The target is a bacteriocin immunity protein from Companilactobacillus, or possibly one domain of it.

Target sequence: MKYNKETADKILKLTNECLDDPEISSDEKLNSLLGELNQKVKYQKRFKNSTGLRKQVGKYVRKHGFQMPQKLSDLLEALSEANANSGSKRNWLSGFQN

The binder is an antibody Fv with a heavy chain (HC) and a light chain (LC), each numbered sequentially.

Starting sequences: VH: QVQLQESGPGLVQPSQSLSITCTVSGFSHTDRRVHWVRQSPGKGLEWLGVIKSSGSTSYNAAFISRLSISKDNSKSQVFFKMNSLQTNDTAIYFCVRMPYGAGYEHYWGQGTLVTVSA VL: DVLMTQTPLSLPVSLGDQASISCRSSQTVLSKYGNNFLEWYLQKPGQSPKLLIYKGSNRASGVPDRFSGSGSGTDFTLKISRVEAADLGVYYCFQDLHIPLTFGGGTKLEIK

Here is the predicted structure of the unmutated complex.
């Protein structure tokens, strides 16, 4: 399902902050995925590749002294929350009703 | 692909204000950060400031008292305003999309010459 | 402000020569995440600067492999292995780690 406006706006804000940060945006693979994230959320209000993004963030962290930039952490948390809300409609109670 | 184009007055009298509009066309990166840089014979290339995707700005301290950068994302435009111009502000003014996106590409406008003379 | 000092200011060459340009910064441009925020530009007469090298040593798209960047921290070098007429112009180094962002004074590559 599509993100609501508040969720989409939060994710877009955090994504653009990451893209504006030269520490993050100068990593080509992260920059490409963040660009995809921006486009998907801006025009489709949904992003399905959170696993791929987490994988590339992990690679970034290992290449860069095992330090997680706060902006990336905040973005990943926002995405996890947004996608878990879709999944939480399918919790045990929703599962009985489906 | 992506193009940036500056438009401004060309000639300004001392003590007047300068306004330049940077129009971004091509791929939709209009909500990314845009920098302003000027080039003069005496001082070479000088970074003036940046507006980020959030709309927040950072300015070179030497210009902060008289410089304002803003944008209108719906029109793909970034606005540069500098007050109290003097003859040593004569320069070519550039808007610049500095690196992010696929390929780590910088996009510079072609620049607009601003001459400040009495 | 971070001072960017380029040497030499002028570099006369013959076509086919190797050229070497130095850039030194008054503060490190190596970030806490291990990125060197040092770029090299070429500006030809009447044109906007064009990016050659980013993060100290990476060639920008379309830049021939005769251009190479090296160095870390405060000391950086741009080398051109065989100078061509298209390489003539003014070279600038640029740091984008510290506000205000600052350029070197330029190195003019010109024919002897």
């Amino acid at each position: 399902m599509k993100y609501n406006k508040e969720t989409a706006d939060k994710i877009l804000k955090l994504t653009n902050e990451c893209l504006d940060d030269p520490e993050i945006s100068s990593d080509e693979k992260l920059n490409s995925l963040l660009g995809e994230l921006n486009q998907k959320v801006k025009y489709q209000k949904r992003f399905k590749n959170s696993t791929g993004l987490r994988k590339q963030v992990g690679k970034y962290v290992r290449k860069h002294g095992f330090q997680m930039p706060q902006k990336l952490s905040d973005l990943l948390e926002a995405l996890s929350e947004a996608n878990a809300n879709s999944g939480s409609k399918r919790n045990w109670l929703s599962g009985f009703q489906n | 692909q992506v193009q940036l184009q500056e438009s401004g007055p060309g000639l300004v009298q001392p003590s007047q204000s300068l306004s330049i509009t940077c129009t971004v066309s091509g791929f939709s990166h209009t909500d990314r950060r845009v920098h302003w840089v000027r080039q003069s014979p005496g001082k070479g290339l000088e970074w003036l400031g940046v507006i980020k995707s959030s709309g927040s700005t950072s300015y070179n301290a030497a210009f902060i008292s008289r410089l304002s950068i803003s944008k209108d994302n719906s029109k793909s435009q970034v606005f540069f305003k500098m007050n109290s111009l003097q003859t040593n502000d004569t320069a070519i003014y550039f808007c610049v999309r500095m690196p992010y996106g696929a390929g780590y590409e910088h996009y510079w406008g072609q620049g607009t010459l601003v001459t400040v003379s009495a | 402000d971070v001072l960017m000092t380029q040497t030499p200011l002028s570099l006369p060459v013959s076509l086919g020569d190797q050229a070497s340009i130095s850039c030194r910064s008054s503060q490190t441009v190596l970030s806490k995440y291990g990125n060197n925020f040092l770029e090299w530009y070429l500006q030809k007469p009447g044109q906007s600067p064009k990016l050659l090298i980013y993060k100290g040593s990476n060639r920008a798209s379309g830049v021939p492999d005769r251009f190479s960047g090296s160095g870390s921290g405060t000391d950086f070098t741009l080398k051109i292995s065989r100078v061509e007429a298209a390489d003539l112009g003014v070279y600038y180094c640029f740091q984008d780690l510290h506000i205000p962002l600052t350029f070197g004074g330029g190195t003019k590559l010109e024919i002897k």

The target site includes a largely helical, acidic stretch from Asn16 to Glu28, along with Asn38, Gln39, Tyr60 and a loop bearing His64, Gln67, Met68 and Pro69. Every structure and every verdict on binding here comes from prediction, not measurement. The starting design is the current lead until another surpasses it. It has no reliable pose on the target, so its contacts are unknown.

Q: What follows from HC p.Asp31Ser/LC p.Lys32His, which replaces charged residues in CDR-H1 and CDR-L1?

A: The pair is predicted to diminish binding and is dropped. No dependable pose emerges to explain why.

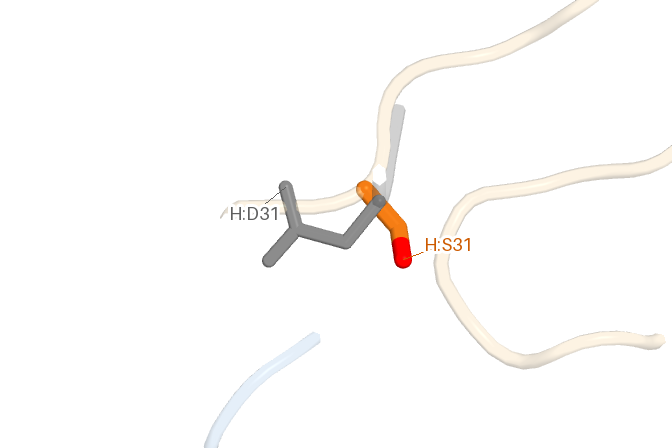
HC p.Asp31Ser has no target residue near enough to draw; close-ups show old side chains gray, new ones orange and target residues blue. The close-ups each come from a single predicted structure, whose polar contacts are dashed; the text counts only contacts that most of the models share.

Q: How does HC p.Arg32Gly/LC p.Lys32Pro fare in those same loops?

A: The modelled interface deteriorates, and the lead stands. The pose is unresolved, but losing two positive charges may be costly against an acidic site.

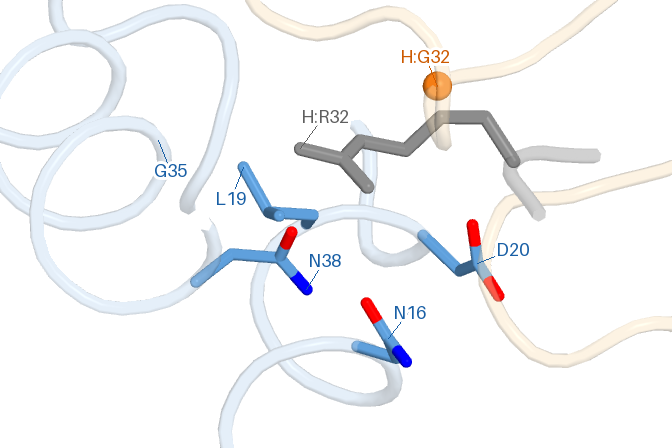
HC p.Arg32Gly is shown with target Asn16, Leu19, Asp20, Gly35 and Asn38.

Q: What does HC p.Tyr100Asp do alone in CDR-H3?

A: It is predicted to diminish binding and is set aside. Without a settled pose, either the lost ring or the added negative charge could be responsible.

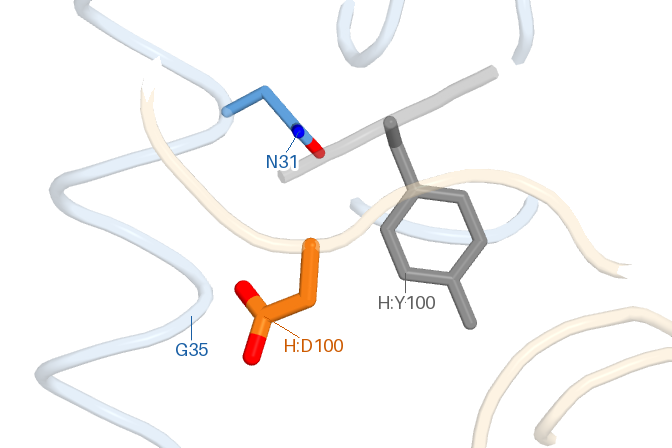
HC p.Tyr100Asp appears with target Asn31 and Gly35.

Q: What if that position turns positive and its neighbour grows, with HC p.Tyr100Lys/p.Gly101Leu?

A: Relative to the lead, the modelled interface deteriorates. Contacts remain unknown, though the loop may miss tyrosine's ring or glycine's flexibility.

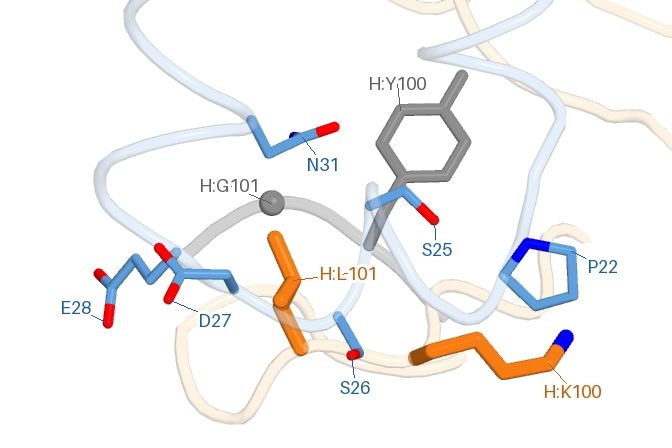
HC p.Tyr100Lys/p.Gly101Leu is drawn with target Pro22, Ser25, Ser26, Asp27, Glu28 and Asn31.

Q: How about HC p.Asp31Phe/p.Tyr100Lys, adding a ring to CDR-H1 while taking one from CDR-H3?

A: This is also predicted to diminish binding, and it yields no clear pose. All three designs lacking HC Tyr100 trail the lead, suggesting that tyrosine serves better there than either charge.

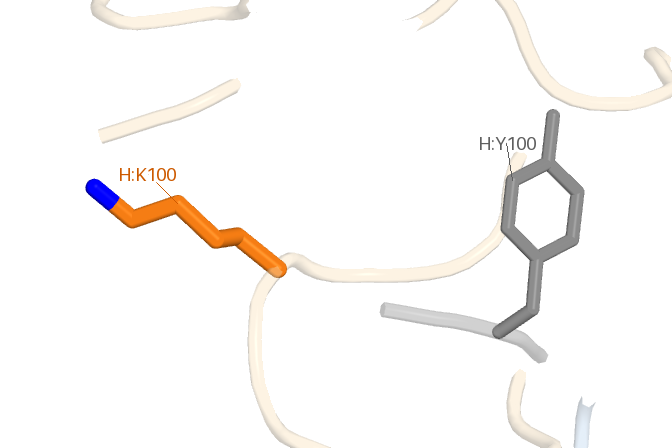
HC p.Tyr100Lys is shown with no target residue in drawing range.

Q: What comes of HC p.Ser53Pro/LC p.Asn35Glu, in CDR-H2 and CDR-L1?

A: The modelled interface deteriorates, so neither substitution is kept. No contacts can be assigned; proline might constrain its loop, or glutamate might repel the acidic site.

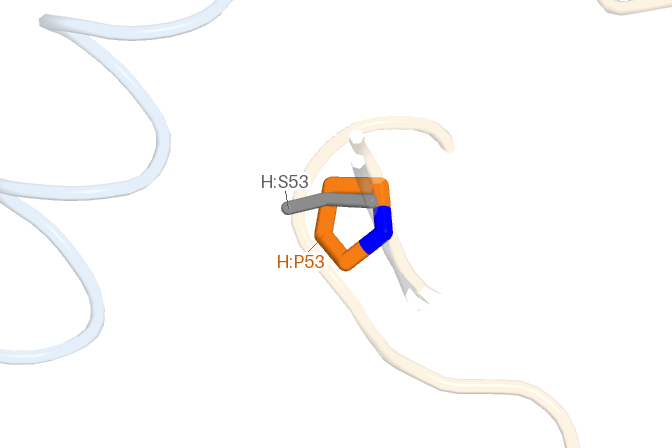
HC p.Ser53Pro appears without any nearby target residue.

Q: HC p.Pro99Ser/LC p.Lys55Glu removes a CDR-H3 proline and reverses a CDR-L2 charge. What is the effect?

A: The design is predicted to diminish binding, leaving the start as the current lead. Its placement is uncertain, so a looser loop and charge repulsion are only possible explanations.

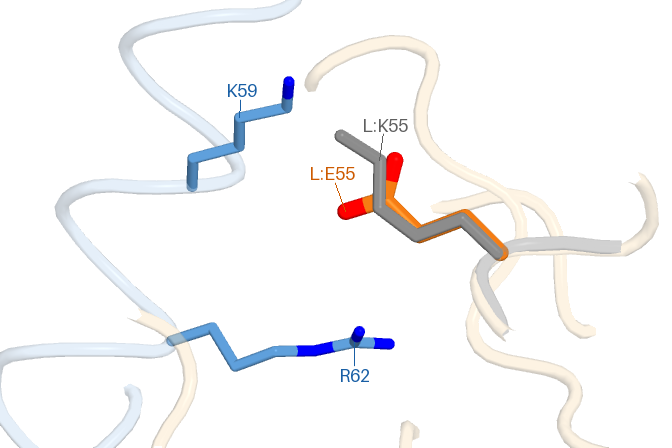
LC p.Lys55Glu is shown with target Lys59 and Arg62.

Q: What happens with HC p.Ser53Tyr/p.Tyr104Asn, which puts a tyrosine in CDR-H2 and removes one from CDR-H3?

A: The modelled interface improves, and both substitutions enter the current lead. A credible pose now appears. HC Tyr53 rests against target Asn16, Leu19 and Asn38, with a hydrogen bond to Asn38 and a backbone hydrogen bond to Asp20. HC Asn104 makes no consistent contact. The broad ring and polar tip of Tyr53 plausibly anchor the binder on this helical surface, although neither substitution is tested alone.

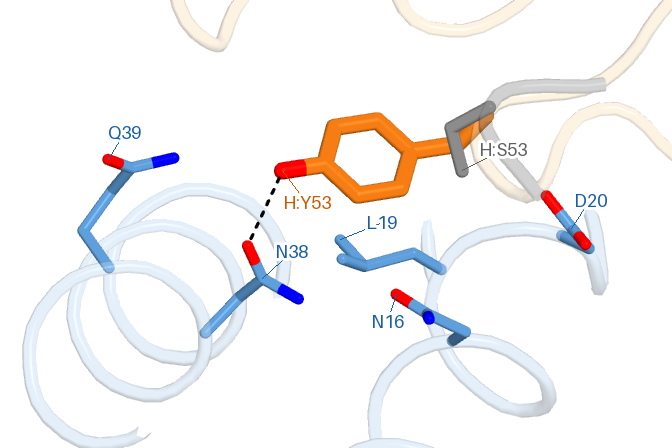
HC p.Ser53Tyr is drawn with target Asn16, Leu19, Asp20, Asn38 and Gln39.

Q: HC p.Tyr53Asp/p.Ala102Val changes that tyrosine, which meets target Asn16, Leu19, Asp20 and Asn38, and a CDR-H3 alanine that grazes target Glu28. What results?

A: The modelled interface deteriorates sharply, and the lead is retained. The defined pose disappears. Aspartate probably sacrifices the ring's packing while bringing negative charge toward target Asp20, though valine may contribute.

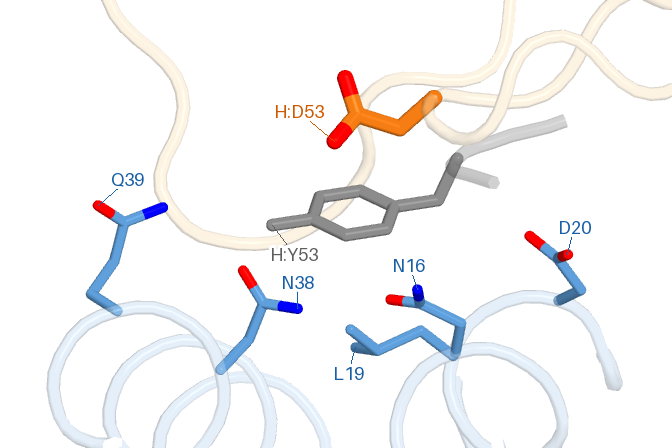
HC p.Tyr53Asp appears with target Asn16, Leu19, Asp20, Asn38 and Gln39.

Q: In CDR-H2, HC Lys52 lies against target Asp20. In CDR-L1, LC Tyr33 contacts target Glu23, Gln67 and Pro69 and makes a backbone hydrogen bond to His64. What does HC p.Lys52Asn/LC p.Tyr33Lys do?

A: It is predicted to diminish binding and is discarded. The binder can no longer be placed reliably. Lysine may be a poor substitute for a flat ring against the target loop, and asparagine gives up a positive charge beside target Asp20.

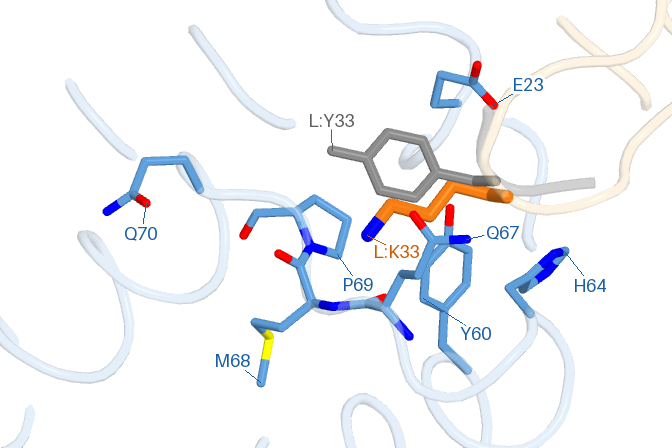
LC p.Tyr33Lys is shown with target residues including Glu23, His64, Gln67 and Pro69.

Q: HC p.Gly103Arg/LC p.Tyr33Trp replaces a CDR-H3 glycine with no lasting target contact and enlarges the ring facing target Glu23, Gln67 and Pro69. How does it compare?

A: The modelled interface deteriorates, and the lead holds. With the pose again in doubt, the cause is unclear: tryptophan may be too bulky, or arginine may disturb CDR-H3.

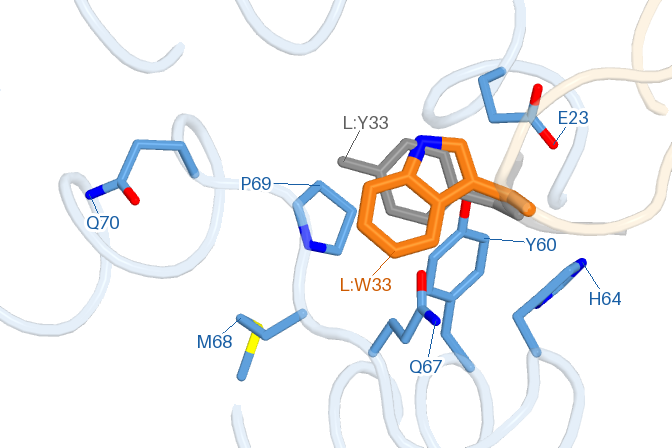
LC p.Tyr33Trp appears with target residues including Glu23, Tyr60, His64, Gln67 and Pro69.

Q: HC Ser54 in CDR-H2 hydrogen-bonds to target Asp20 through both backbone and side chain. What follows from HC p.Ser54Glu?

A: This single substitution is predicted to boost binding and joins the current lead. Glu54 loses those bonds and sits near the like charge of target Asp20, so its own contacts do not explain the gain.

Nearby, HC Arg32 gains a hydrogen bond to target Asn16 and packing against Asp20, while HC Arg33 gains a backbone hydrogen bond to target Asp20. HC Lys52 loses its packing there, and HC Tyr53 gives up its packing with target Leu19 and its bond to Asn38. The benefit may come from a shift that engages CDR-H1 more closely.

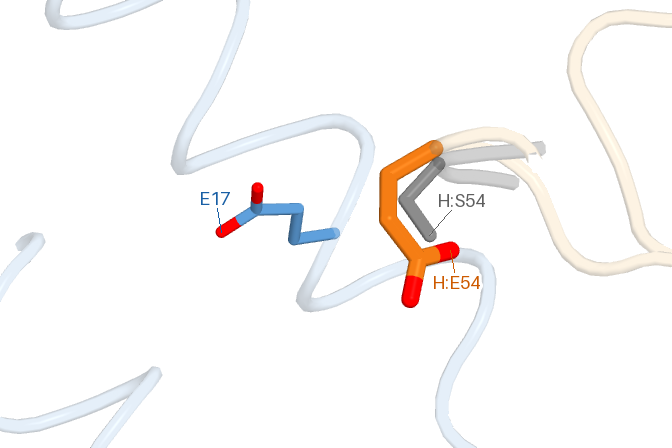
HC p.Ser54Glu is drawn with target Glu17.

Q: HC Pro99 makes a backbone hydrogen bond to target Ser25, and LC Phe37 in CDR-L1 leans on target Pro22 and Glu23. What about HC p.Pro99Ile/LC p.Phe37His?

A: The pair is predicted to diminish binding greatly and is not kept. No trustworthy pose remains. Proline may hold CDR-H3 in shape, and the more polar histidine may cover target Pro22 less well, but the two effects cannot be separated.

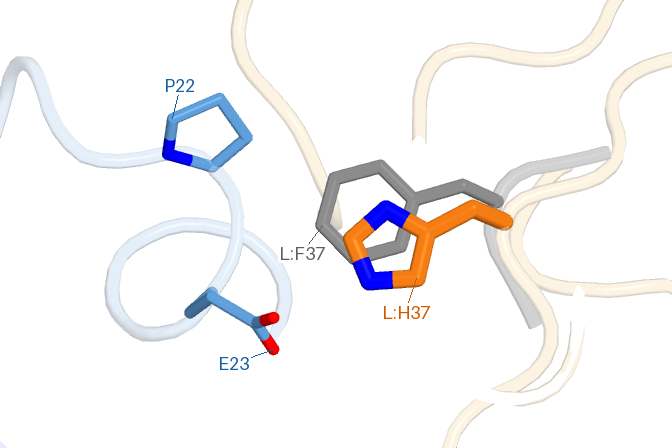
LC p.Phe37His is shown with target Pro22 and Glu23.

Q: LC Tyr33 still meets target Glu23, His64, Gln67 and Pro69, while framework residue LC Tyr54 only brushes target Ser26 and Glu28. How does LC p.Tyr33Phe/p.Tyr54Trp fare?

A: The modelled interface improves, making this the current lead. LC Phe33 keeps tyrosine's contacts and adds packing against target His64 and Met68, while LC Trp54 settles onto target Ser26. The target loop seems to suit a plain six-membered ring, which also fits the lysine and tryptophan results at LC position 33. The longer reach of Trp54 could equally account for the gain.

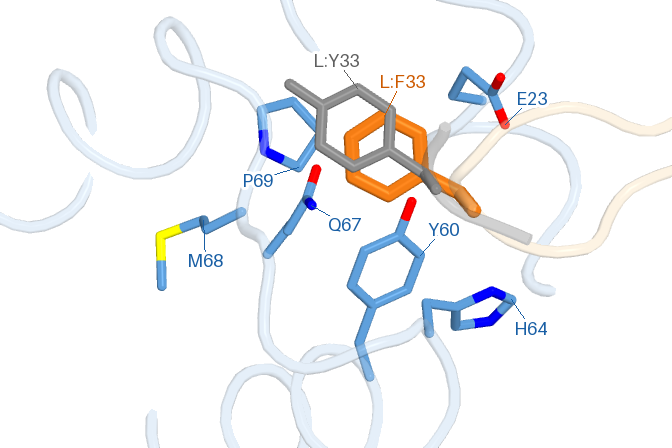
LC p.Tyr33Phe appears with target Glu23, Tyr60, His64, Gln67, Met68 and Pro69.

Q: HC Arg33 forms a salt bridge and hydrogen bonds with target Asp20 and packs against it and Pro22. HC Lys52 now just skims that aspartate. What does HC p.Arg33Ser/p.Lys52Arg bring?

A: The modelled interface deteriorates markedly, so the lead is unchanged. The pose becomes indeterminate. Serine lacks the reach and charge for the salt bridge, and an arginine at HC position 52 apparently cannot compensate, or adds trouble of its own.

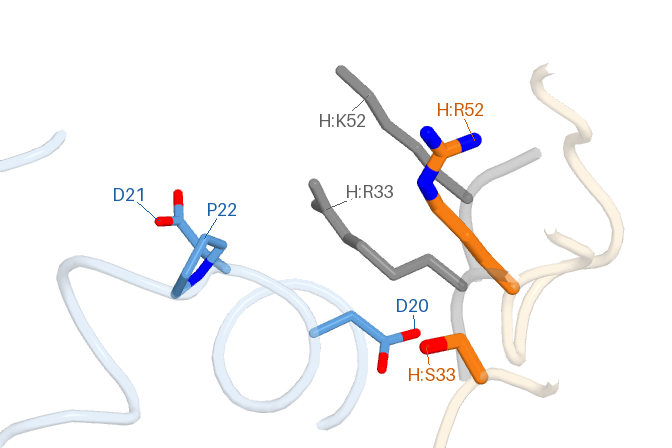
HC p.Arg33Ser/p.Lys52Arg is drawn with target Asp20, Asp21 and Pro22.

Q: HC p.Glu105Gln/LC p.Gly56Ala alters CDR-H3 and CDR-L2 residues that have no persistent target contact. What happens?

A: Together they are predicted to boost binding, and both are carried forward. Neither new residue engages the target steadily, but HC Tyr100 now packs against target Pro22 and Ser26, and LC Trp54 against target Glu28. The effect is probably indirect: glutamine removes a negative charge from a binder facing an acidic site, and alanine may steady its loop.

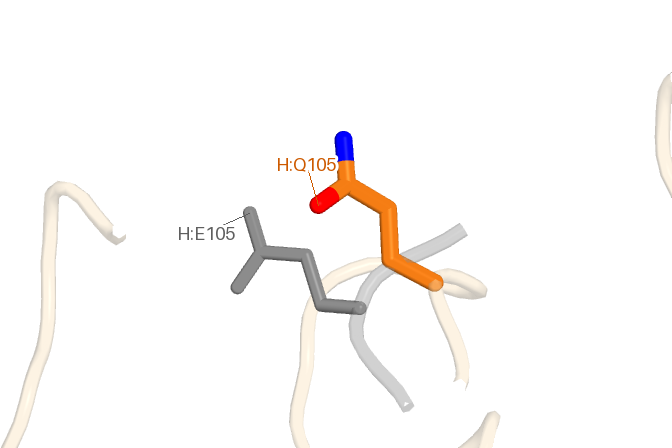
HC p.Glu105Gln is shown with no target residue close enough to include.

This design is the best overall. It carries HC p.Ser53Tyr/p.Ser54Glu/p.Tyr104Asn/p.Glu105Gln and LC p.Tyr33Phe/p.Tyr54Trp/p.Gly56Ala, which together give a confidently modelled interface and are predicted to boost binding greatly over the start.

Final sequences: VH: QVQLQESGPGLVQPSQSLSITCTVSGFSHTDRRVHWVRQSPGKGLEWLGVIKYEGSTSYNAAFISRLSISKDNSKSQVFFKMNSLQTNDTAIYFCVRMPYGAGNQHYWGQGTLVTVSA VL: DVLMTQTPLSLPVSLGDQASISCRSSQTVLSKFGNNFLEWYLQKPGQSPKLLIWKASNRASGVPDRFSGSGSGTDFTLKISRVEAADLGVYYCFQDLHIPLTFGGGTKLEIK

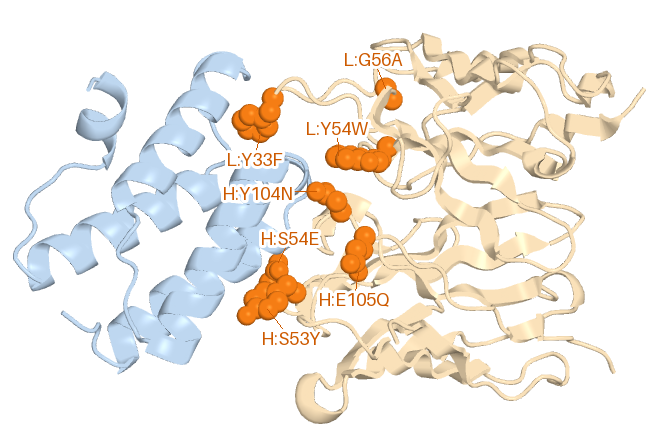
The whole final complex shows the target in pale blue and the binder in pale orange, with side chains that differ from the start as orange spheres.

The predictions favor a binder that meets this acidic site with positive or neutral hydrogen-bond donors and covers its prolines with aromatic rings. Around target Asp20, they favor long, basic side chains: HC Arg33 supplies the salt bridge, and HC Arg32 packs alongside while bonding to target Asn16. HC position 53 suits a tyrosine, which lies across target Asn16, Glu17 and Asp20. HC Glu54 is preferred to serine despite its charge, apparently through its effect on its neighbours.

Elsewhere, the favored rings are HC Tyr100 and LC Phe37 on target Pro22, LC Trp54 on target Glu28, and LC Phe33 against target Glu23 and the loop from His64 to Pro69. Polar side chains complete the interface with hydrogen bonds: LC Ser31 and Asn35 to target Glu23, LC Lys55 to target Ser26, and HC Asn104 to target Glu28. LC Lys32 adds a backbone bond to target Gln67.

The predictions disfavor stripping the CDR-H1 arginines, replacing the contacting rings with charged or more polar residues, enlarging LC position 33 to tryptophan, replacing HC Pro99, and placing glutamate at LC positions 35 or 55. Most of these cautions rest on paired substitutions, so they apply more firmly to the combinations tried than to any single residue.